How can a binder grip a helical surface where flexible methionines and leucines lie among charged side chains? Greasy groups favor burial, while charges need water or a partner. The target posing this problem is the nucleoid-associated protein CH371_09985 from Leptospira, possibly just one domain of it, and the binder is a 92-residue minibinder.

Target sequence: MFGGKSLDNLKQMNQMRVRMKRLEKELESLSFEGKSKNDLVVCIADGKQVVQEIKIEDSLLAKNDKKLLQKSIKQAVNQAMEAAQKVAEEKMGEFRELLS

Starting binder: EEEEEEEEEEEAFKIVFALIFLAFFFFRFRPSPKLKKELKKKLSESPEVFDKAESFLDEVEDNEDASPEFKAELKAAKKVLKKLKKEAKEEE

Every structure and binding effect here is computed, and however plausible, none has been measured. Mutations are always in the binder, and the starting design is the current lead until another replaces it.

## Trial 1

Problem: What does p.Glu10Ile/p.Lys14Ile/p.Leu22Tyr/p.Glu73Trp do to the starting design?

Solution: It brings a large predicted loss. Leu22 originally rests against target Met92 and Leu99, and Glu73 forms a salt bridge with target Arg17. Tyrosine may crowd the first site, and tryptophan cannot replace the charge, but the mutant has no reliable placement in which to check either idea.

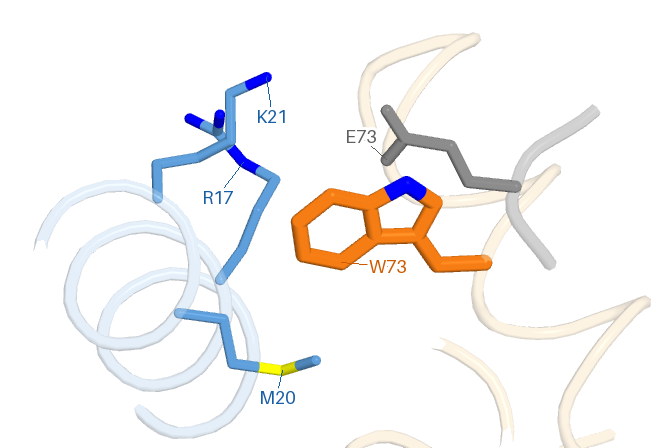
The site of p.Glu73Trp, with the old side chain gray, the new one orange, and target Arg17, Met20 and Lys21 blue. Only one of the repeated predictions is pictured each time, with dashes for its possible hydrogen bonds; the text follows the consensus of the predictions, so the two can differ.

## Trial 2

Problem: How does p.Phe21Ile/p.Phe25Trp/p.Leu35Lys/p.Ala66Leu compare with the current lead?

Solution: It is inferior by the score. Phe21 and Phe25, on the first helix, both contact target Met20 and Met92, while Leu35 lies against target Glu89 and Arg96. Branching, bulk or new charge could disturb this packing, though the mutant's binding mode is too uncertain to tell.

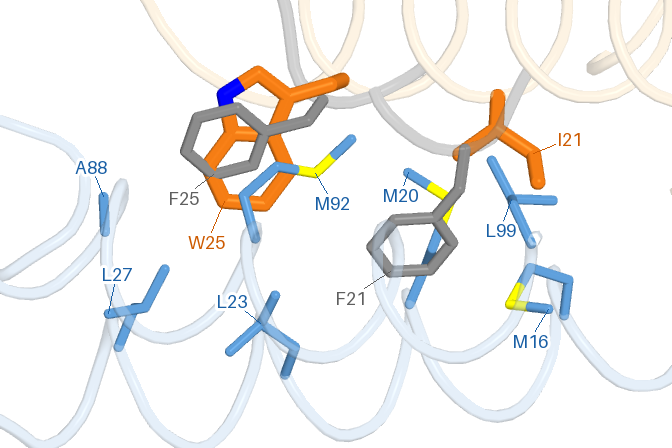
Mutations p.Phe25Trp/p.Phe21Ile near target Met16, Met20 and Met92.

## Trial 3

Problem: What follows from p.Glu10Val/p.Ile20Met/p.Phe29Leu/p.Glu73Gln?

Solution: A predicted loss follows, with no dependable model of the complex. In the current lead, Ile20 meets target Met13 and Met16, and the loop residue Phe29 meets target Glu24, Leu27 and Lys48. Neutral Gln73 cannot keep the salt bridge to target Arg17, one possible cost among several.

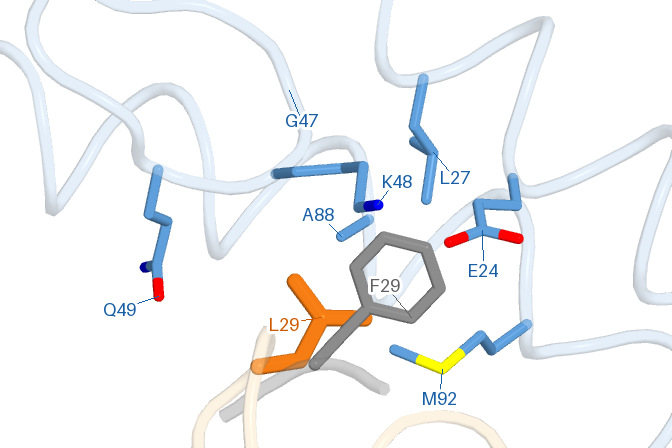
Mutation p.Phe29Leu beside target Glu24, Leu27 and Lys48.

## Trial 4

Problem: How does p.Phe17Arg/p.Arg28Lys/p.Phe56His/p.Leu57Val fare?

Solution: The score is essentially unchanged. Arg17 keeps contact with target Met16 but leaves Gln12. His56 trades packing against target Met13 for a backbone hydrogen bond with Asn9. Lys28 preserves the salt bridge to target Glu24 but approaches the like-charged Lys21, so benefits and costs may cancel.

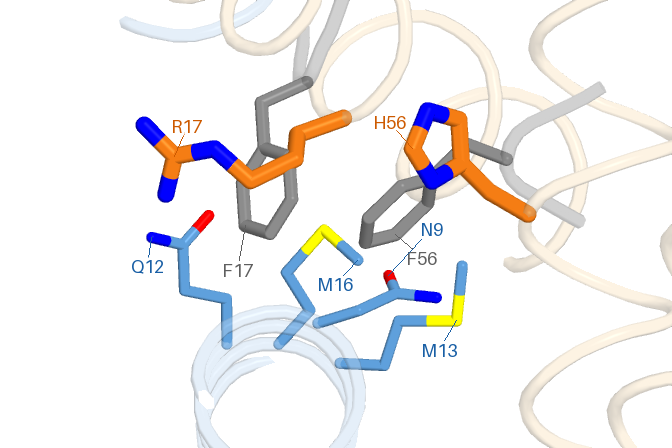
Mutations p.Phe56His/p.Phe17Arg with target Asn9, Gln12, Met13 and Met16.

## Trial 5

Problem: What is the effect of p.Phe21Met/p.Leu57Val/p.Phe70Ser/p.Glu73Asp?

Solution: Predicted binding holds steady. Met21 retains target Met16, Met20 and Phe95, exchanging Met92 for Arg19. Asp73 still pairs with target Arg17. Little Ser70 gives up most of the ring's packing on the target's Leu10 to Arg17 stretch, although binder Leu74 now reaches target Met13 and may compensate.

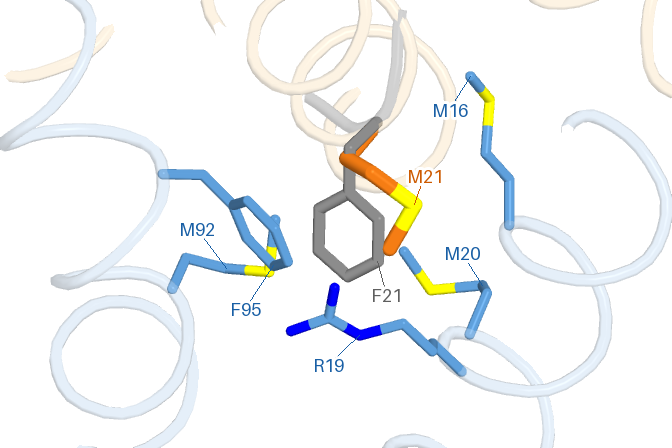
Mutation p.Phe21Met among target Met16, Arg19, Met20, Met92 and Phe95.

## Trial 6

Problem: Where does p.Ile15Glu/p.Phe17Arg/p.Leu39Gly/p.Phe56Tyr leave the design?

Solution: It stays about level by the score. Ile15 and Leu39 only graze target Leu98 and Leu99, respectively, so their replacement probably costs little. Tyr56 keeps an aromatic ring against target Asn9 and Met13, and Arg17 again contacts target Met16.

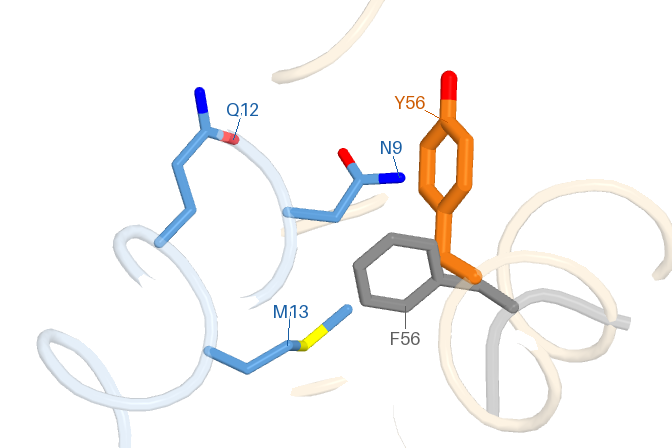
Mutation p.Phe56Tyr beside target Asn9, Gln12 and Met13.

## Trial 7

Problem: What comes of p.Phe13Thr/p.Phe29Tyr/p.Leu35Phe/p.Phe56Leu?

Solution: There is no clear predicted change. Tyr29 and Phe35 keep their predecessors' partners. Thr13 loses target Phe2 and Gln12, and Leu56 loses target Met13, while binder Glu59 gains a hydrogen bond to target Asn9. These rings at 13 and 56 appear dispensable in this combination.

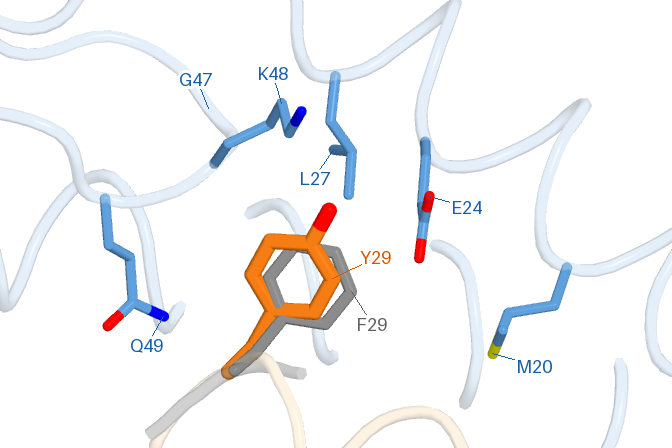
Mutation p.Phe29Tyr near target Glu24, Leu27 and Lys48.

## Trial 8

Problem: How does the current lead respond to p.Ile20Ala/p.Arg28Gln/p.Leu35Gln/p.Val60Ile?

Solution: The result is a predicted loss. Ala20 offers less surface for target Met13 and Met16, Gln28 lacks the charge that pairs with target Glu24, and Ile60 adds bulk where valine meets target Asn9, Leu10 and Met13. With no trustworthy docked structure, these remain possible causes.

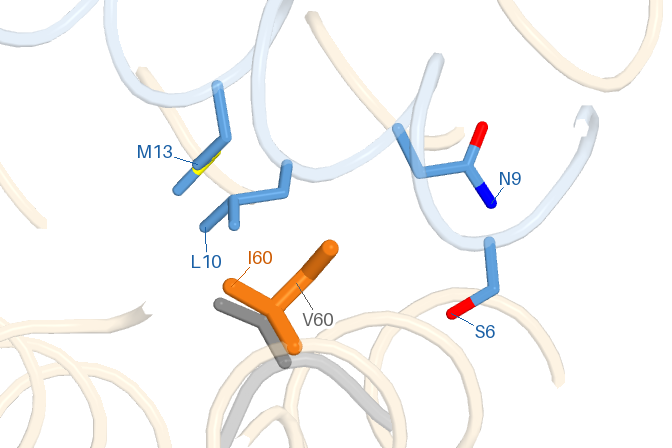
Mutation p.Val60Ile beside target Asn9, Leu10 and Met13.

## Trial 9

Problem: What does p.Phe21Met/p.Phe25Tyr do?

Solution: It yields a predicted gain and becomes the current lead. Tyr25 keeps the ring against target Ala88, Glu89 and Met92, releases Met20 and Leu23, and adds a hydrogen bond to Glu89. Flexible Met21 retains target Met16, Met20 and Phe95 but leaves Met92. Tyrosine plausibly suits this boundary between greasy and charged surface, though neither mutation is tested alone.

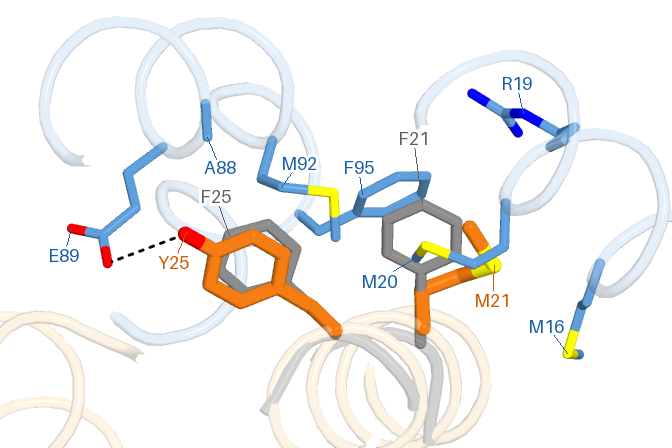
Mutations p.Phe25Tyr/p.Phe21Met with target Met20, Glu89, Met92 and Phe95.

## Trial 10

Problem: How does p.Ile15Lys/p.Phe17Met/p.Arg28Lys/p.Asp65Glu compare?

Solution: It is superior by the score, and all four mutations carry forward. Lys28 keeps the salt bridge to target Glu24 and now also lies against that residue. Met17 holds target Met16 but drops Phe95, while Lys15 and Glu65 remain peripheral. Binder Lys34 no longer sits near target Arg96, which may ease repulsion.

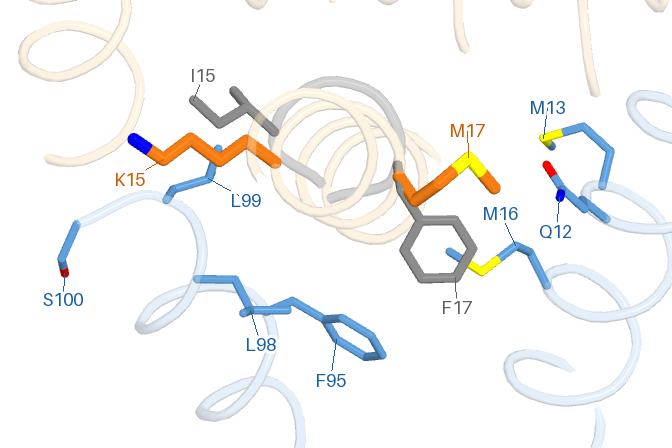
Mutations p.Phe17Met/p.Ile15Lys near target Met16, Phe95, Leu98 and Leu99.

## Trial 11

Problem: What happens with p.Phe26Met/p.Phe29Asn?

Solution: The score hardly moves. Position 26 has no lasting target contact with either side chain. Asn29 replaces the ring's packing against target Glu24, Leu27 and Lys48 with a hydrogen bond to Lys48, suggesting that this loop accepts either chemistry.

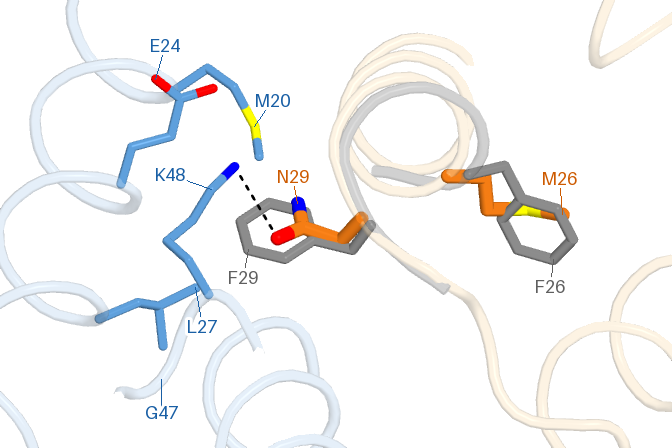
Mutations p.Phe29Asn/p.Phe26Met with target Glu24, Leu27 and Lys48.

## Trial 12

Problem: What is the outcome of p.Lys15Met/p.Leu19Ile?

Solution: It ties with the current lead by the score. Met15, like the lysine, only brushes target Leu98. Ile19 loses leucine's contact with target Leu99, but binder Leu39 picks that residue up, perhaps offsetting the change.

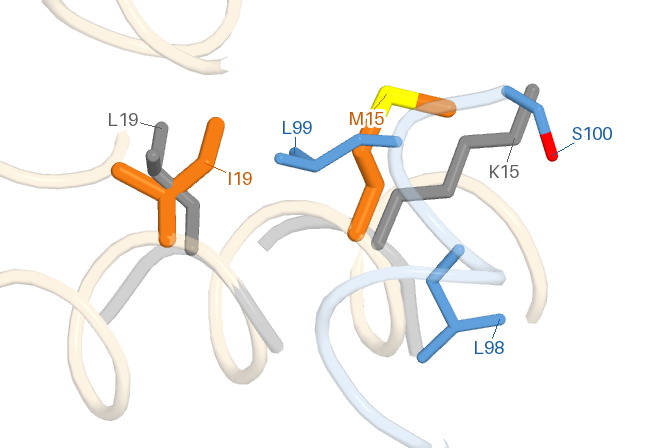
Mutations p.Lys15Met/p.Leu19Ile near target Leu98, Leu99 and Ser100.

## Trial 13

Problem: How does p.Ile20Val/p.Pro31Ala/p.Leu35Phe/p.Asp51Lys fare?

Solution: A predicted gain makes this the current lead. Phe35, on the second helix, keeps target Glu89 and exchanges Arg96 for Met92, a good partner for an aromatic ring. Val20 shifts from target Met13 to Met16, while Ala31 and Lys51 make little or no contact. Phe35 also appears in the neutral trial 7, so any benefit from it probably depends on its neighbors.

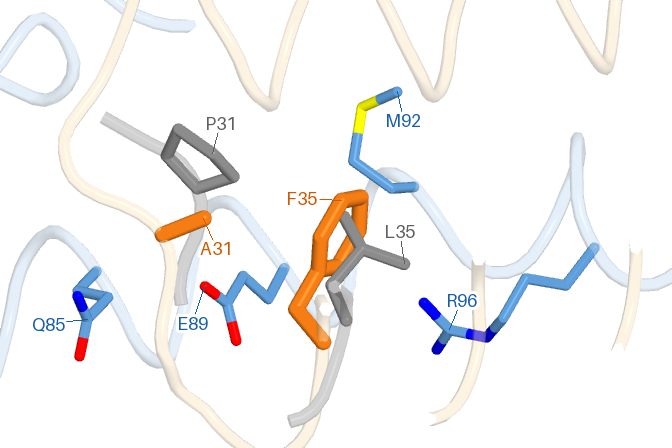
Mutations p.Leu35Phe/p.Pro31Ala beside target Gln85, Glu89, Met92 and Arg96.

## Trial 14

Problem: What does p.Pro33Lys/p.Phe56Leu change?

Solution: The variant is inferior by the score. Phe56, on the third helix, now spans target Gln12, Met13 and Met16, whereas Leu56 meets Asn9 and Met13, and the binder shifts position. Since trial 7 tolerates leucine, the ring may matter only in this newer arrangement. Position 33 stays clear of the target, but losing its proline could alter the backbone.

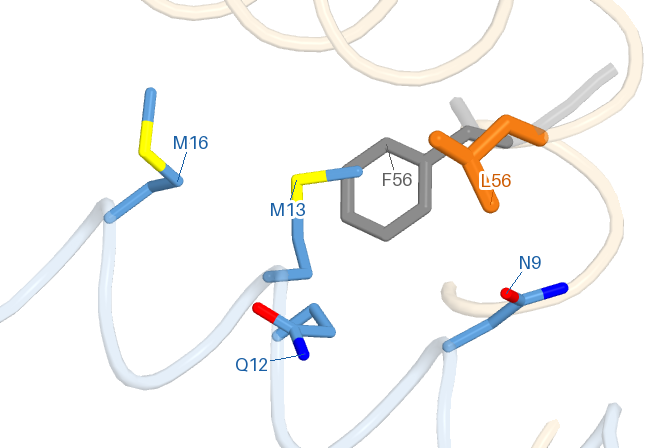
Mutation p.Phe56Leu with target Asn9, Gln12, Met13 and Met16.

## Trial 15

Problem: What results from p.Phe13His/p.Arg30Gln/p.Glu73Lys/p.Leu74Tyr?

Solution: The predicted loss is large. His13 hydrogen-bonds to target Gln12 but abandons Gln15 and Met16. Gln30 loses packing on target Met81 and a backbone hydrogen bond to Gln49. Lys73 and Tyr74 both leave target Met20, with tyrosine bonding to the target's Met13 backbone instead. The new polar bonds seemingly cannot repay the lost methionine contacts.

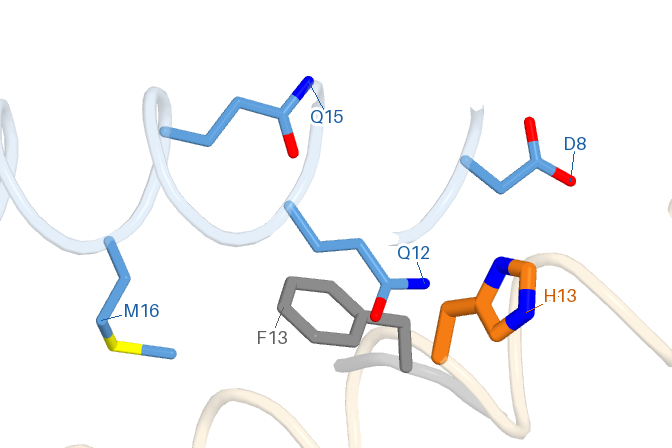
Mutation p.Phe13His beside target Gln12, Gln15 and Met16.

## Trial 16

Problem: How does p.Ser55Ala/p.Asn63Ser compare with the current lead?

Solution: Predicted binding is much the same. Position 55 makes no regular contact before or after, and Ser63 touches target Met13 as the asparagine does, so the interface changes little.

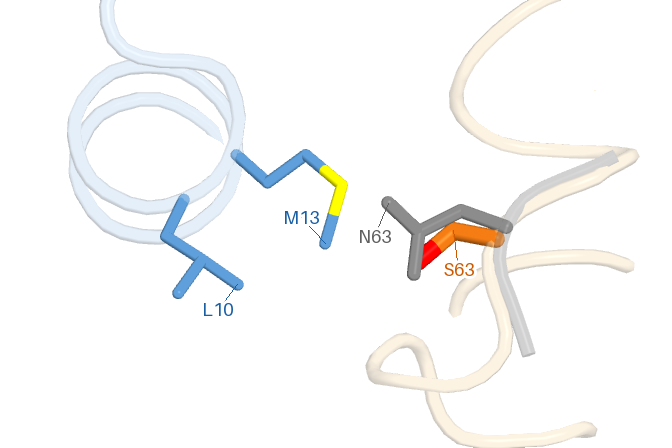
Mutation p.Asn63Ser near target Leu10 and Met13.

## What the target asks of a binder

The best design comes from trial 13 and retains the mutations of trials 9 and 10. It is far superior to the start by the score, with a confidently modelled interface.

Final binder: EEEEEEEEEEEAFKKVMALVMLAFYFFKFRASPKFKKELKKKLSESPEVFKKAESFLDEVEDNEEASPEFKAELKAAKKVLKKLKKEAKEEE

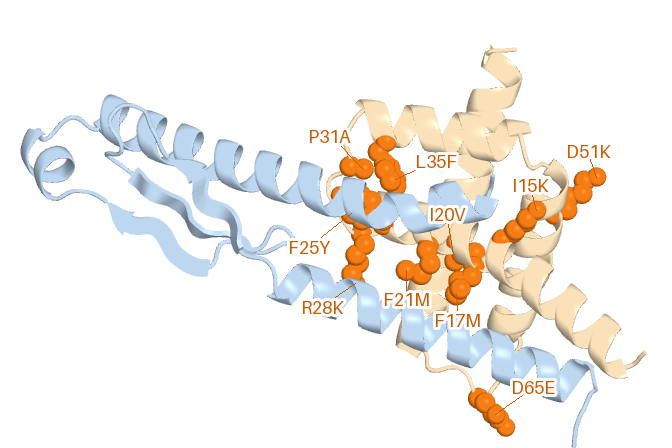
The final complex, with the target pale blue, the binder pale orange, and side chains that differ from the start as orange spheres.

The predictions favor broad hydrophobic cover of the target's methionines. On the binder's first helix, Phe13, Met17 and Val20 meet target Met16, and Met21 and Phe24 meet target Met20. Binder Ala18, Leu22, Tyr25 and Phe35 cover the target's Ala88 to Leu99 stretch. The rings of binder Phe56 and Phe70 span target Met13 and Met16.

Around this core, the models favor a positive side chain at binder position 28 for target Glu24, a negative one at 38 for target Arg96, and hydrogen bonds from binder Arg30 and Ser32 to target Gln49, Gln85 and Glu89. Binder positions 15, 26, 29, 55 and 63 look permissive. The predictions caution against trading several methionine contacts for polar bonds, removing salt bridges, or sharply changing size at core positions 20 and 22, though each warning rests on mutations made in combination.